Side-chain changes in a minibinder against a VOC family protein

Our target is a VOC family protein from Microbacteriaceae, with this sequence: MTSSMWVSITSADLARSAAFYEALGFPVNPDFSDEHGTCFELADNLHLMVVARDFFATMTTKEIADPRTHAQVGLNLTRDSRDEVDAIVEKGIAAGGHEPQPAQDLGFMYSRDLEDPDGNNLGFLCISPAD

We start from this 94-residue minibinder: GFKVEVHANLLALGGPPRYFLKIDGRYYVASNMSLARRFLKKVLGDDKEAARLVKKAKKEYDNMGPEERRAQLARIEKHADKYIPVTEADVESN

Computed backbone of the complex, before any changes:
Amino acid sequence: MTSSMWVSITSADLARSAAFYEALGFPVNPDFSDEHGTCFELADNLHLMVVARDFFATMTTKEIADPRTHAQVGLNLTRDSRDEVDAIVEKGIAAGGHEPQPAQDLGFMYSRDLEDPDGNNLGFLCISPAD
Amino acid sequence: GFKVEVHANLLALGGPPRYFLKIDGRYYVASNMSLARRFLKKVLGDDKEAARLVKKAKKEYDNMGPEERRAQLARIEKHADKYIPVTEADVESN
């Protein structure tokens, strides 16, 4: 039995968000996408729902955090190499994201953070044991 | 003929809804709209009616607030033990 993870984040502009996540190389899953939200496949068992902020608000009585001004959960994905970390982050910057802080390079671990156009954080790292 | 009820719902924050079907007293659940539509097409023999039913359920869900969704789900959960998951095998052609 294999568990899956479904993570949901909000967007002020679904078309802008879709362009960003597609530029990172994450395919859309149309079976779980509609006019209020888009599902991106981060990996075989990892799913990212990008939901219109106004629609997300219909699902809770709580205030919705603004990712531009409030820290949230950290989402971090591994990549196979330093070059692959650089490649996906550079694609994100070119697609309208930005780096909120400098790269971290510990030799055996290399990581870079990326924020999407709404301020949602997504980190990328590789681990190079015994290089 | 067939008495068909279709409801879309999910309480998981930010997740896509599931589709709860009651067809002539039998209970089914499909994980997404495409699966629900294809199953209803197979059972009813009418793709236009299947599409209408699932789209209506989705529209009703979209227009609910959290209290309305919780109340509907509570009614669905009264029959939770009866719901049979629809699979891709159930909707595949021959």
């Amino acid at each position: 039995m294999t568990s899956s993870m479904w993570v949901s984040i909000t967007s002020a502009d679904l078309a802008r968000s879709a362009a960003f996540y597609e530029a990172l190389g994450f395919p859309v899953n149309p079976d779980f996408s509609d006019e209020h939200g888009t599902c991106f496949e981060l990996a075989d068992n990892l799913h990212l729902m990008v939901v219109a902020r106004d629609f997300f608000a219909t699902m809770t009585t709580k205030e919705i955090a603004d990712p531009r001004t409030h820290a949230q959960v950290g989402l971090n994905l591994t990549r196979d190499s330093r070059d692959e970390v650089d490649a996906i982050v550079e694609k994100g910057i070119a697609a309208g994201g930005h780096e909120p802080q400098p790269a971290q390079d510990l030799g055996f671990m290399y990581s870079r953070d990326l924020e999407d156009p709404d301020g949602n954080n997504l980190g990328f790292l590789c681990i190079s044991p015994a290089d | 003929g067939f008495k068909v009820e279709v409801h879309a719902n999910l309480l998981a924050l930010g997740g896509p809804p599931r589709y709860f079907l009651k067809i002539d007293g039998r209970y089914y659940v499909a994980s997404n709209m495409s699966l629900a539509r294809r199953f209803l097409k197979k059972v009813l023999g009418d793709d236009k009616e299947a599409a209408r039913l699932v789209k209506k359920a989705k529209k009703e869900y979209d227009n609910m607030g959290p209290e309305e969704r919780r109340a509907q789900l509570a009614r669905i959960e009264k029959h939770a033990d009866k719901y049979i998951p629809v699979t891709e095998a159930d909707v595949e052609s021959n």

The structures and binding effects that follow are all computed estimates, and it would take experiments to confirm them.

Let's begin with L13W/Y61F. Grafting this pair onto the starting design loosens its predicted grip on the target. The binder's L13 sits in a loop and rests against the target's F56, M59 and T60, while Y61, in the binder's second helix, only grazes target F55 and M59. The mutant cannot be placed on the target with any certainty. Tryptophan may be too bulky for the leucine's place, but Y61 loses its hydroxyl at the same time, so we cannot assign the blame. The starting design remains the current lead.

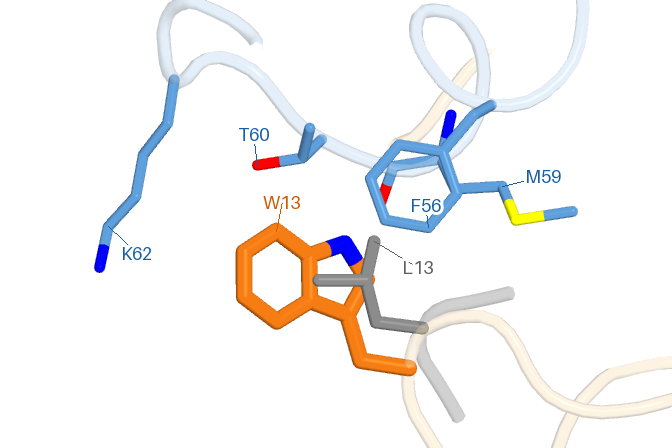
L13W is shown near target F56, M59, T60 and K62, with the old side chain in gray, the new one in orange and the target's residues in blue. These views use one predicted model apiece and draw its polar contacts as dashes; the text follows the consensus of the predictions, so the two can differ.

For the D62S mutant, the predicted strength of binding stays about the same. The binder's D62, in helix 2, hydrogen-bonds to target H36 and lies against H36 and F55, but it is also close to the negative charge of target E35. Serine removes that repulsion and keeps the H36 contacts. It gives up F55, though, while binder L13 loses target T60 and binder R69 loses its bond to the backbone of target T58. Perhaps the gain and the losses cancel. We keep the aspartate.

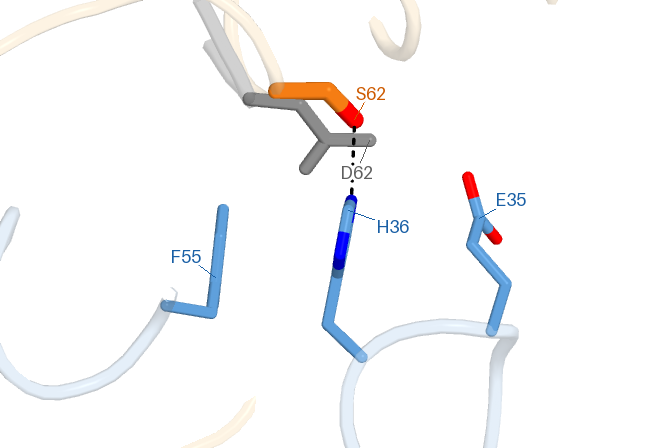
D62S is shown beside target E35, H36 and F55.

The G14F mutant is predicted to engage the target far less strongly than the current lead does. The binder's G14 is a loop residue whose backbone hydrogen-bonds to S8, on a target strand. With phenylalanine there, no reliable bound arrangement emerges. Glycine fits tight spaces and allows unusual backbone angles, and the loop may depend on either property.

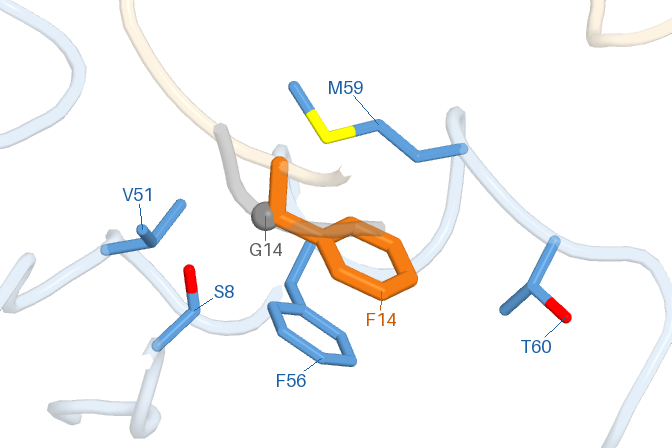
G14F is shown among target S8, V51, F56, M59 and T60.

With G15L/S31E present, the binder's hold on the target is expected to tighten. Both positions are in binder loops, and both start out hardly involved: G15 brushes target S8 and M59, and S31 brushes target F32. Now L15 lies against target W6, a contact that binder P16 gives up, and E31 leans on F32. The longer side chains plausibly cover more of these two aromatic rings, although this mutant alone cannot divide the credit. It becomes the current lead, and both substitutions carry forward.

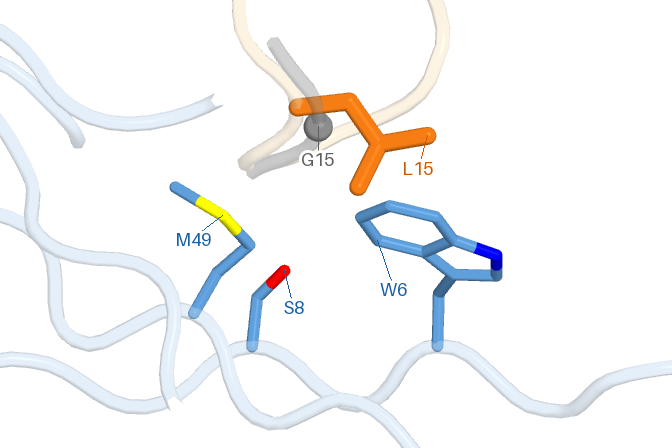
G15L is shown with target W6, S8 and M49.

Adding P16K to the current lead weakens its modelled grip. This loop proline sits against the target's F32 and M49. Lysine keeps both, reaches target G37 and D34, and forms a salt bridge with D34. Elsewhere, binder K58 gains a salt bridge to target E35, while binder D62 stops resting on target H36. So added contacts need not make a better design. Proline's ring may be holding the loop in a useful shape, and we retain it.

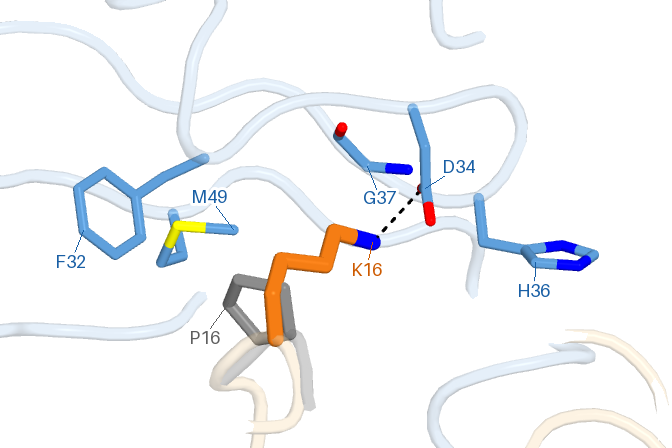
P16K is shown with target F32, D34, H36, G37 and M49.

For L15F/D62G, the computed strength of binding falls sharply. In the current lead, L15 covers target W6 and D62 engages target H36 and F55, but the mutant's position is too uncertain to tell us what replaces those contacts. A rigid phenyl ring might fit poorly in the loop, and glycine both removes a side chain and tends to destabilize a helix. Either could be responsible, and neither is kept.

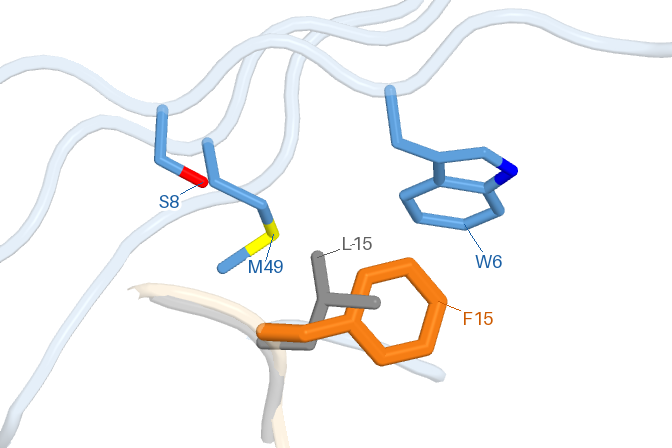
L15F is shown near target W6, S8 and M49.

Now we return to D62S, this time alongside G15L/S31E. The mutant is predicted to engage the target less strongly than the current lead does. Serine still hydrogen-bonds to target H36, but it no longer nestles against either H36 or F55, and a new salt bridge from binder K58 to target E35 apparently does not compensate. Notice that the same substitution is about neutral in the starting design, where serine keeps its packing against H36. Its cost seems to depend on the rest of the interface. D62 stays.

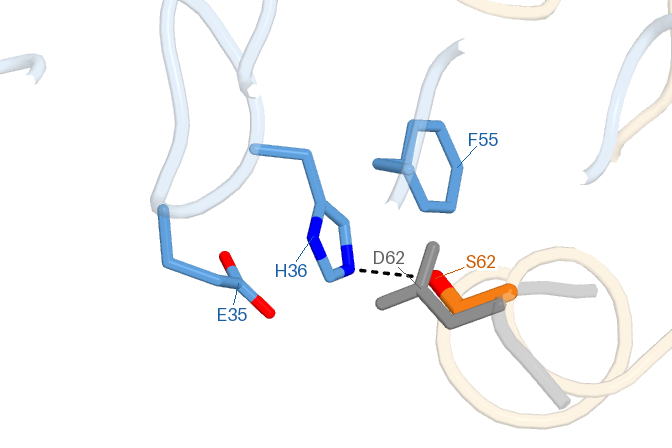
D62S is shown with target E35, H36 and F55.

Provided P66V is present, the binder's predicted hold tightens. Position 66 is in the binder's third helix, where proline only skims target T58, M59 and T60. Valine settles against M59, a natural pairing of a branched hydrophobic side chain with a flexible, nonpolar one. Replacing proline also restores a backbone NH, which may contribute. This mutant becomes the current lead.

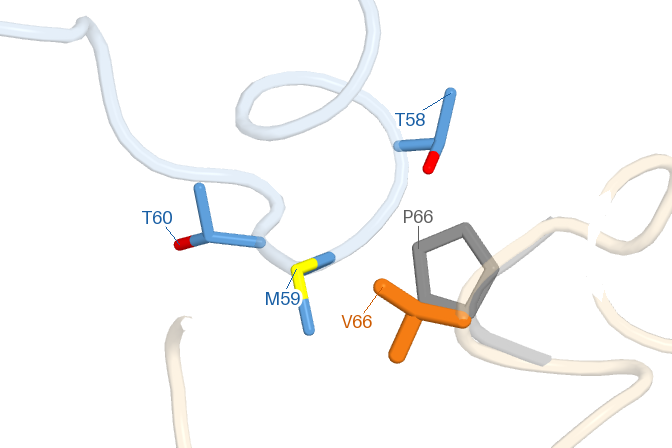
P66V is shown beside target T58, M59 and T60.

Grafting L13N/G14W onto the current lead greatly loosens its computed grip. Polar asparagine replaces the leucine that meets target F56, M59 and T60, and the largest side chain of all replaces the glycine bonded to target S8. We get no trustworthy picture of the complex. Lost hydrophobic contact and crowding of the loop are both reasonable guesses, and we set the pair aside.

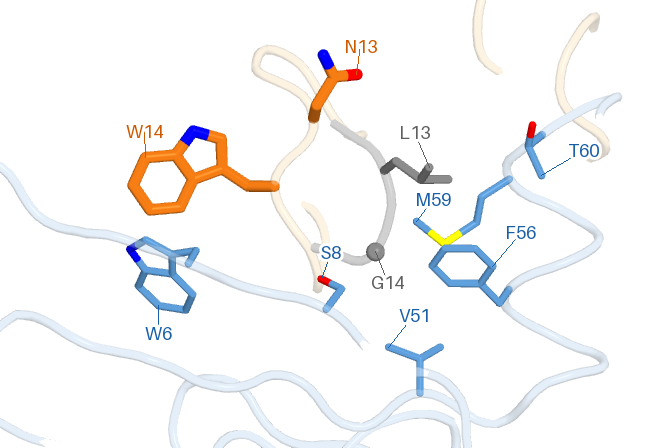
L13N/G14W is laid onto the earlier design's pose, among target W6, S8, V51, F56, M59 and T60.

For the E31D/D62H mutant, predicted binding strength shrinks a great deal. The binder's D31, one carbon shorter than glutamate, now scarcely reaches target F32. Its H62 keeps the contacts with target H36 and F55, escapes the repulsion from E35 and adds a hydrogen bond to D34, while binder K58 gains a salt bridge to E35. Much of that sounds favorable, so the contacts do not explain a loss this large, and we cannot separate the two substitutions. The current lead is unchanged.

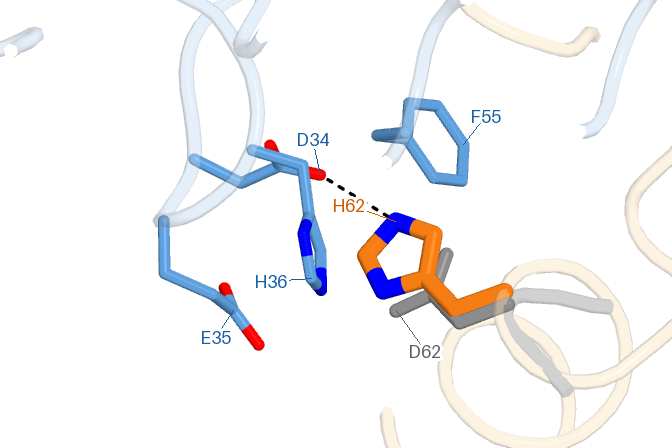
D62H is shown with target D34, E35, H36 and F55.

The K58T mutant engages the target far less strongly than the current lead, by our prediction. From helix 2, the binder's K58 lies along target D34 and forms a salt bridge with it. Threonine, short and uncharged, makes no lasting contact with the target, and one turn along the helix, binder D62 loses its packing against target H36. The lysine probably anchors this stretch of helix to the target's acidic loop, and it stays.

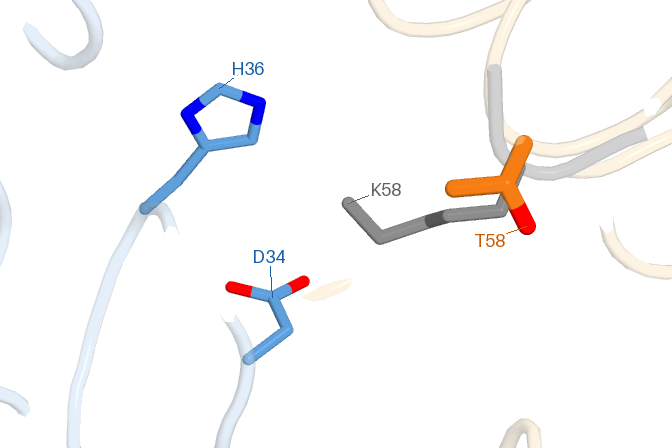
Binder K58T is shown near target D34 and H36.

With G14Q in place, the binder's hold is expected to loosen severely. Glutamine is polar and more flexible than an aromatic residue, yet once again we go from a glycine bonded to target S8 to a binder with no well-defined placement. Since phenylalanine and glutamine each do this alone, the likely problem is space or backbone shape more than polarity. We keep G14.

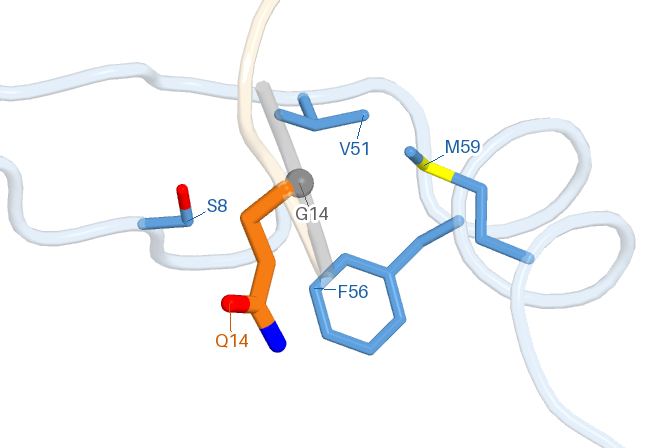
G14Q is shown among target S8, V51, F56 and M59.

Putting L13W/R69Q into the current lead weakens its predicted grip by a wide margin. The binder's R69, in helix 3, hydrogen-bonds to both the side chain and the backbone of target T58, close to where L13 meets target F56, M59 and T60. Glutamine may be too short to make those bonds, and tryptophan may crowd its neighbors, but the mutant gives no dependable structure to check. Both mutants containing L13W fare poorly, though neither tests it alone. The pair is dropped.

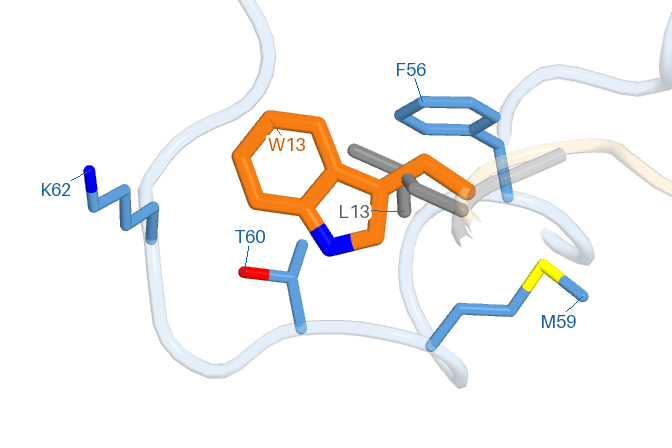
L13W is shown with target F56, M59, T60 and K62.

For the N32Y mutant, the computed strength of binding grows. In this binder loop, tyrosine lies against the same target residues as asparagine does, D31 and F32, but its ring presumably offers F32 a broader surface. The neighbors adjust too: S34, in the binder's first helix, gains a hydrogen bond to target D31, while binder E31 comes away from F32. We carry N32Y forward in the current lead.

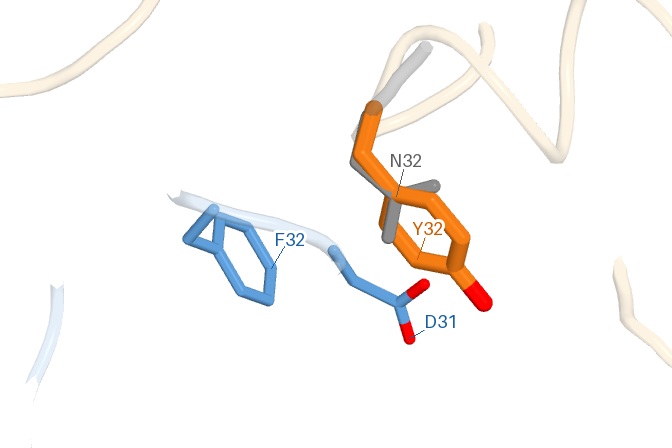
Binder N32Y is shown beside target D31 and F32.

The K58G/D62K mutant is modelled as engaging the target much less strongly than the current lead does. In effect, the lysine moves one turn along helix 2. Binder G58 loses the salt bridge to target D34, and K62 touches target H36 and F55 without the hydrogen bond to H36 or any new salt bridge. Binder V66 picks up target T60, but a bond that the current lead makes from its L13 backbone to target S8 disappears. A positive charge nearby seems to be no replacement for one that reaches D34, though either substitution could contribute. We keep neither.

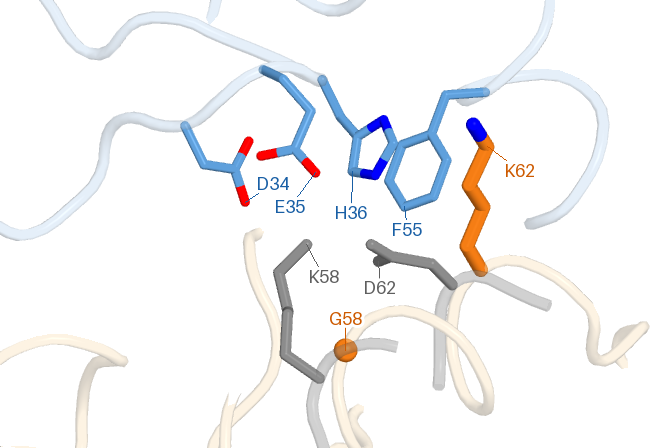
K58G/D62K is shown with target D34, E35, H36 and F55.

Once L15A is present, the binder's predicted hold loosens. Alanine loses the contact with target W6 and only brushes S8 and M59, much as the original glycine does. Here position 15 changes alone, so we have evidence that the leucine matters in its own right, probably because it is long enough to reach the tryptophan ring. L15 stays.

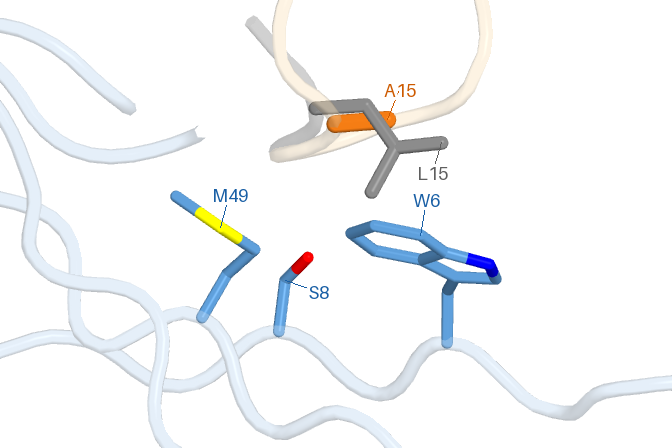
L15A is shown near target W6, S8 and M49.

Grafting Y32N/K58R onto the current lead loosens its modelled grip. Binder N32 touches target D31 but loses F32, and the bond from binder S34 to D31 goes as well. R58 preserves the salt bridge to target D34 without lying against it as lysine does, and binder V66 gains target T60. The result fits the benefit we saw from tyrosine, but it cannot tell us whether arginine alone would be tolerated. The current lead stands.

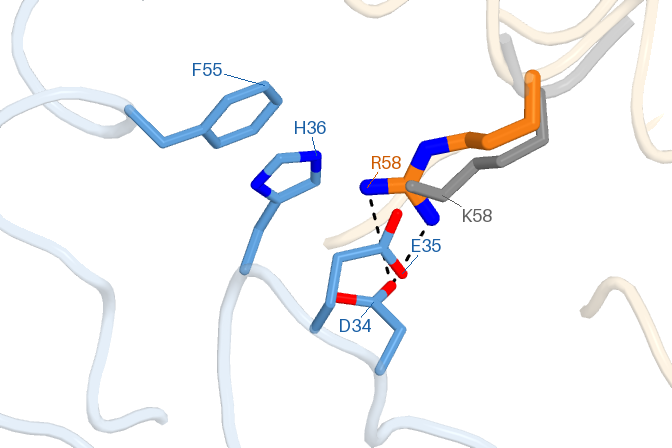
Binder K58R is shown with target D34, E35, H36 and F55.

The best design overall therefore carries G15L/S31E/N32Y/P66V. It is predicted to bind far better than the starting design, with a confidently modelled interface, and this is its sequence: GFKVEVHANLLALGLPPRYFLKIDGRYYVAEYMSLARRFLKKVLGDDKEAARLVKKAKKEYDNMGVEERRAQLARIEKHADKYIPVTEADVESN

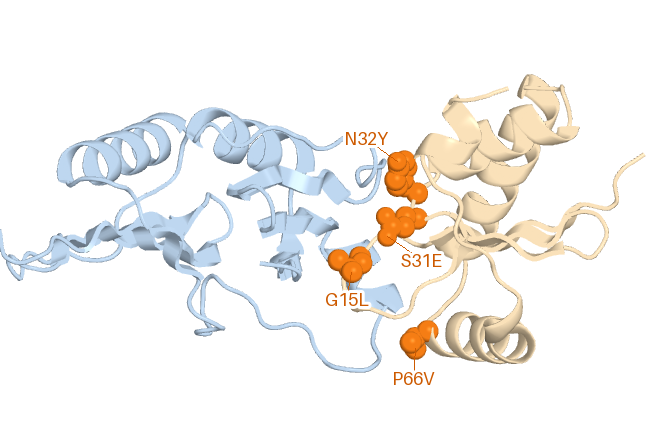
The whole final complex is shown with the target in pale blue, the binder in pale orange and the side chains of G15L/S31E/N32Y/P66V as orange spheres.

So what does this target want from a binder? The predictions favor hydrophobic side chains of moderate size in the loop from 13 to 16: L13 against target F56, M59 and T60, L15 against W6, and P16 against F32 and M49. They favor glycine at 14, with the loop's backbone bonded to target S8, through L13 in the best design. They also favor an aromatic Y32 against target D31 and F32, supported by the bond from binder S34 to D31, and a small hydrophobic V66 on target M59, bonded backbone to backbone with target T58. The binder's E31 comes along, but its own contribution is never isolated.

On the polar side, the favored design has a long, positive K58 paired with target D34, D62 against target H36 and F55 despite the nearby E35, and R69 bonded to target T58. The predictions argue most clearly against a sizable side chain at binder position 14 or a short, neutral one at 58. They also disfavor alanine at 15, lysine at 16 and, less certainly, replacing L13. And they give us no reason to remove the charge at 62, since no mutant that does so comes out ahead.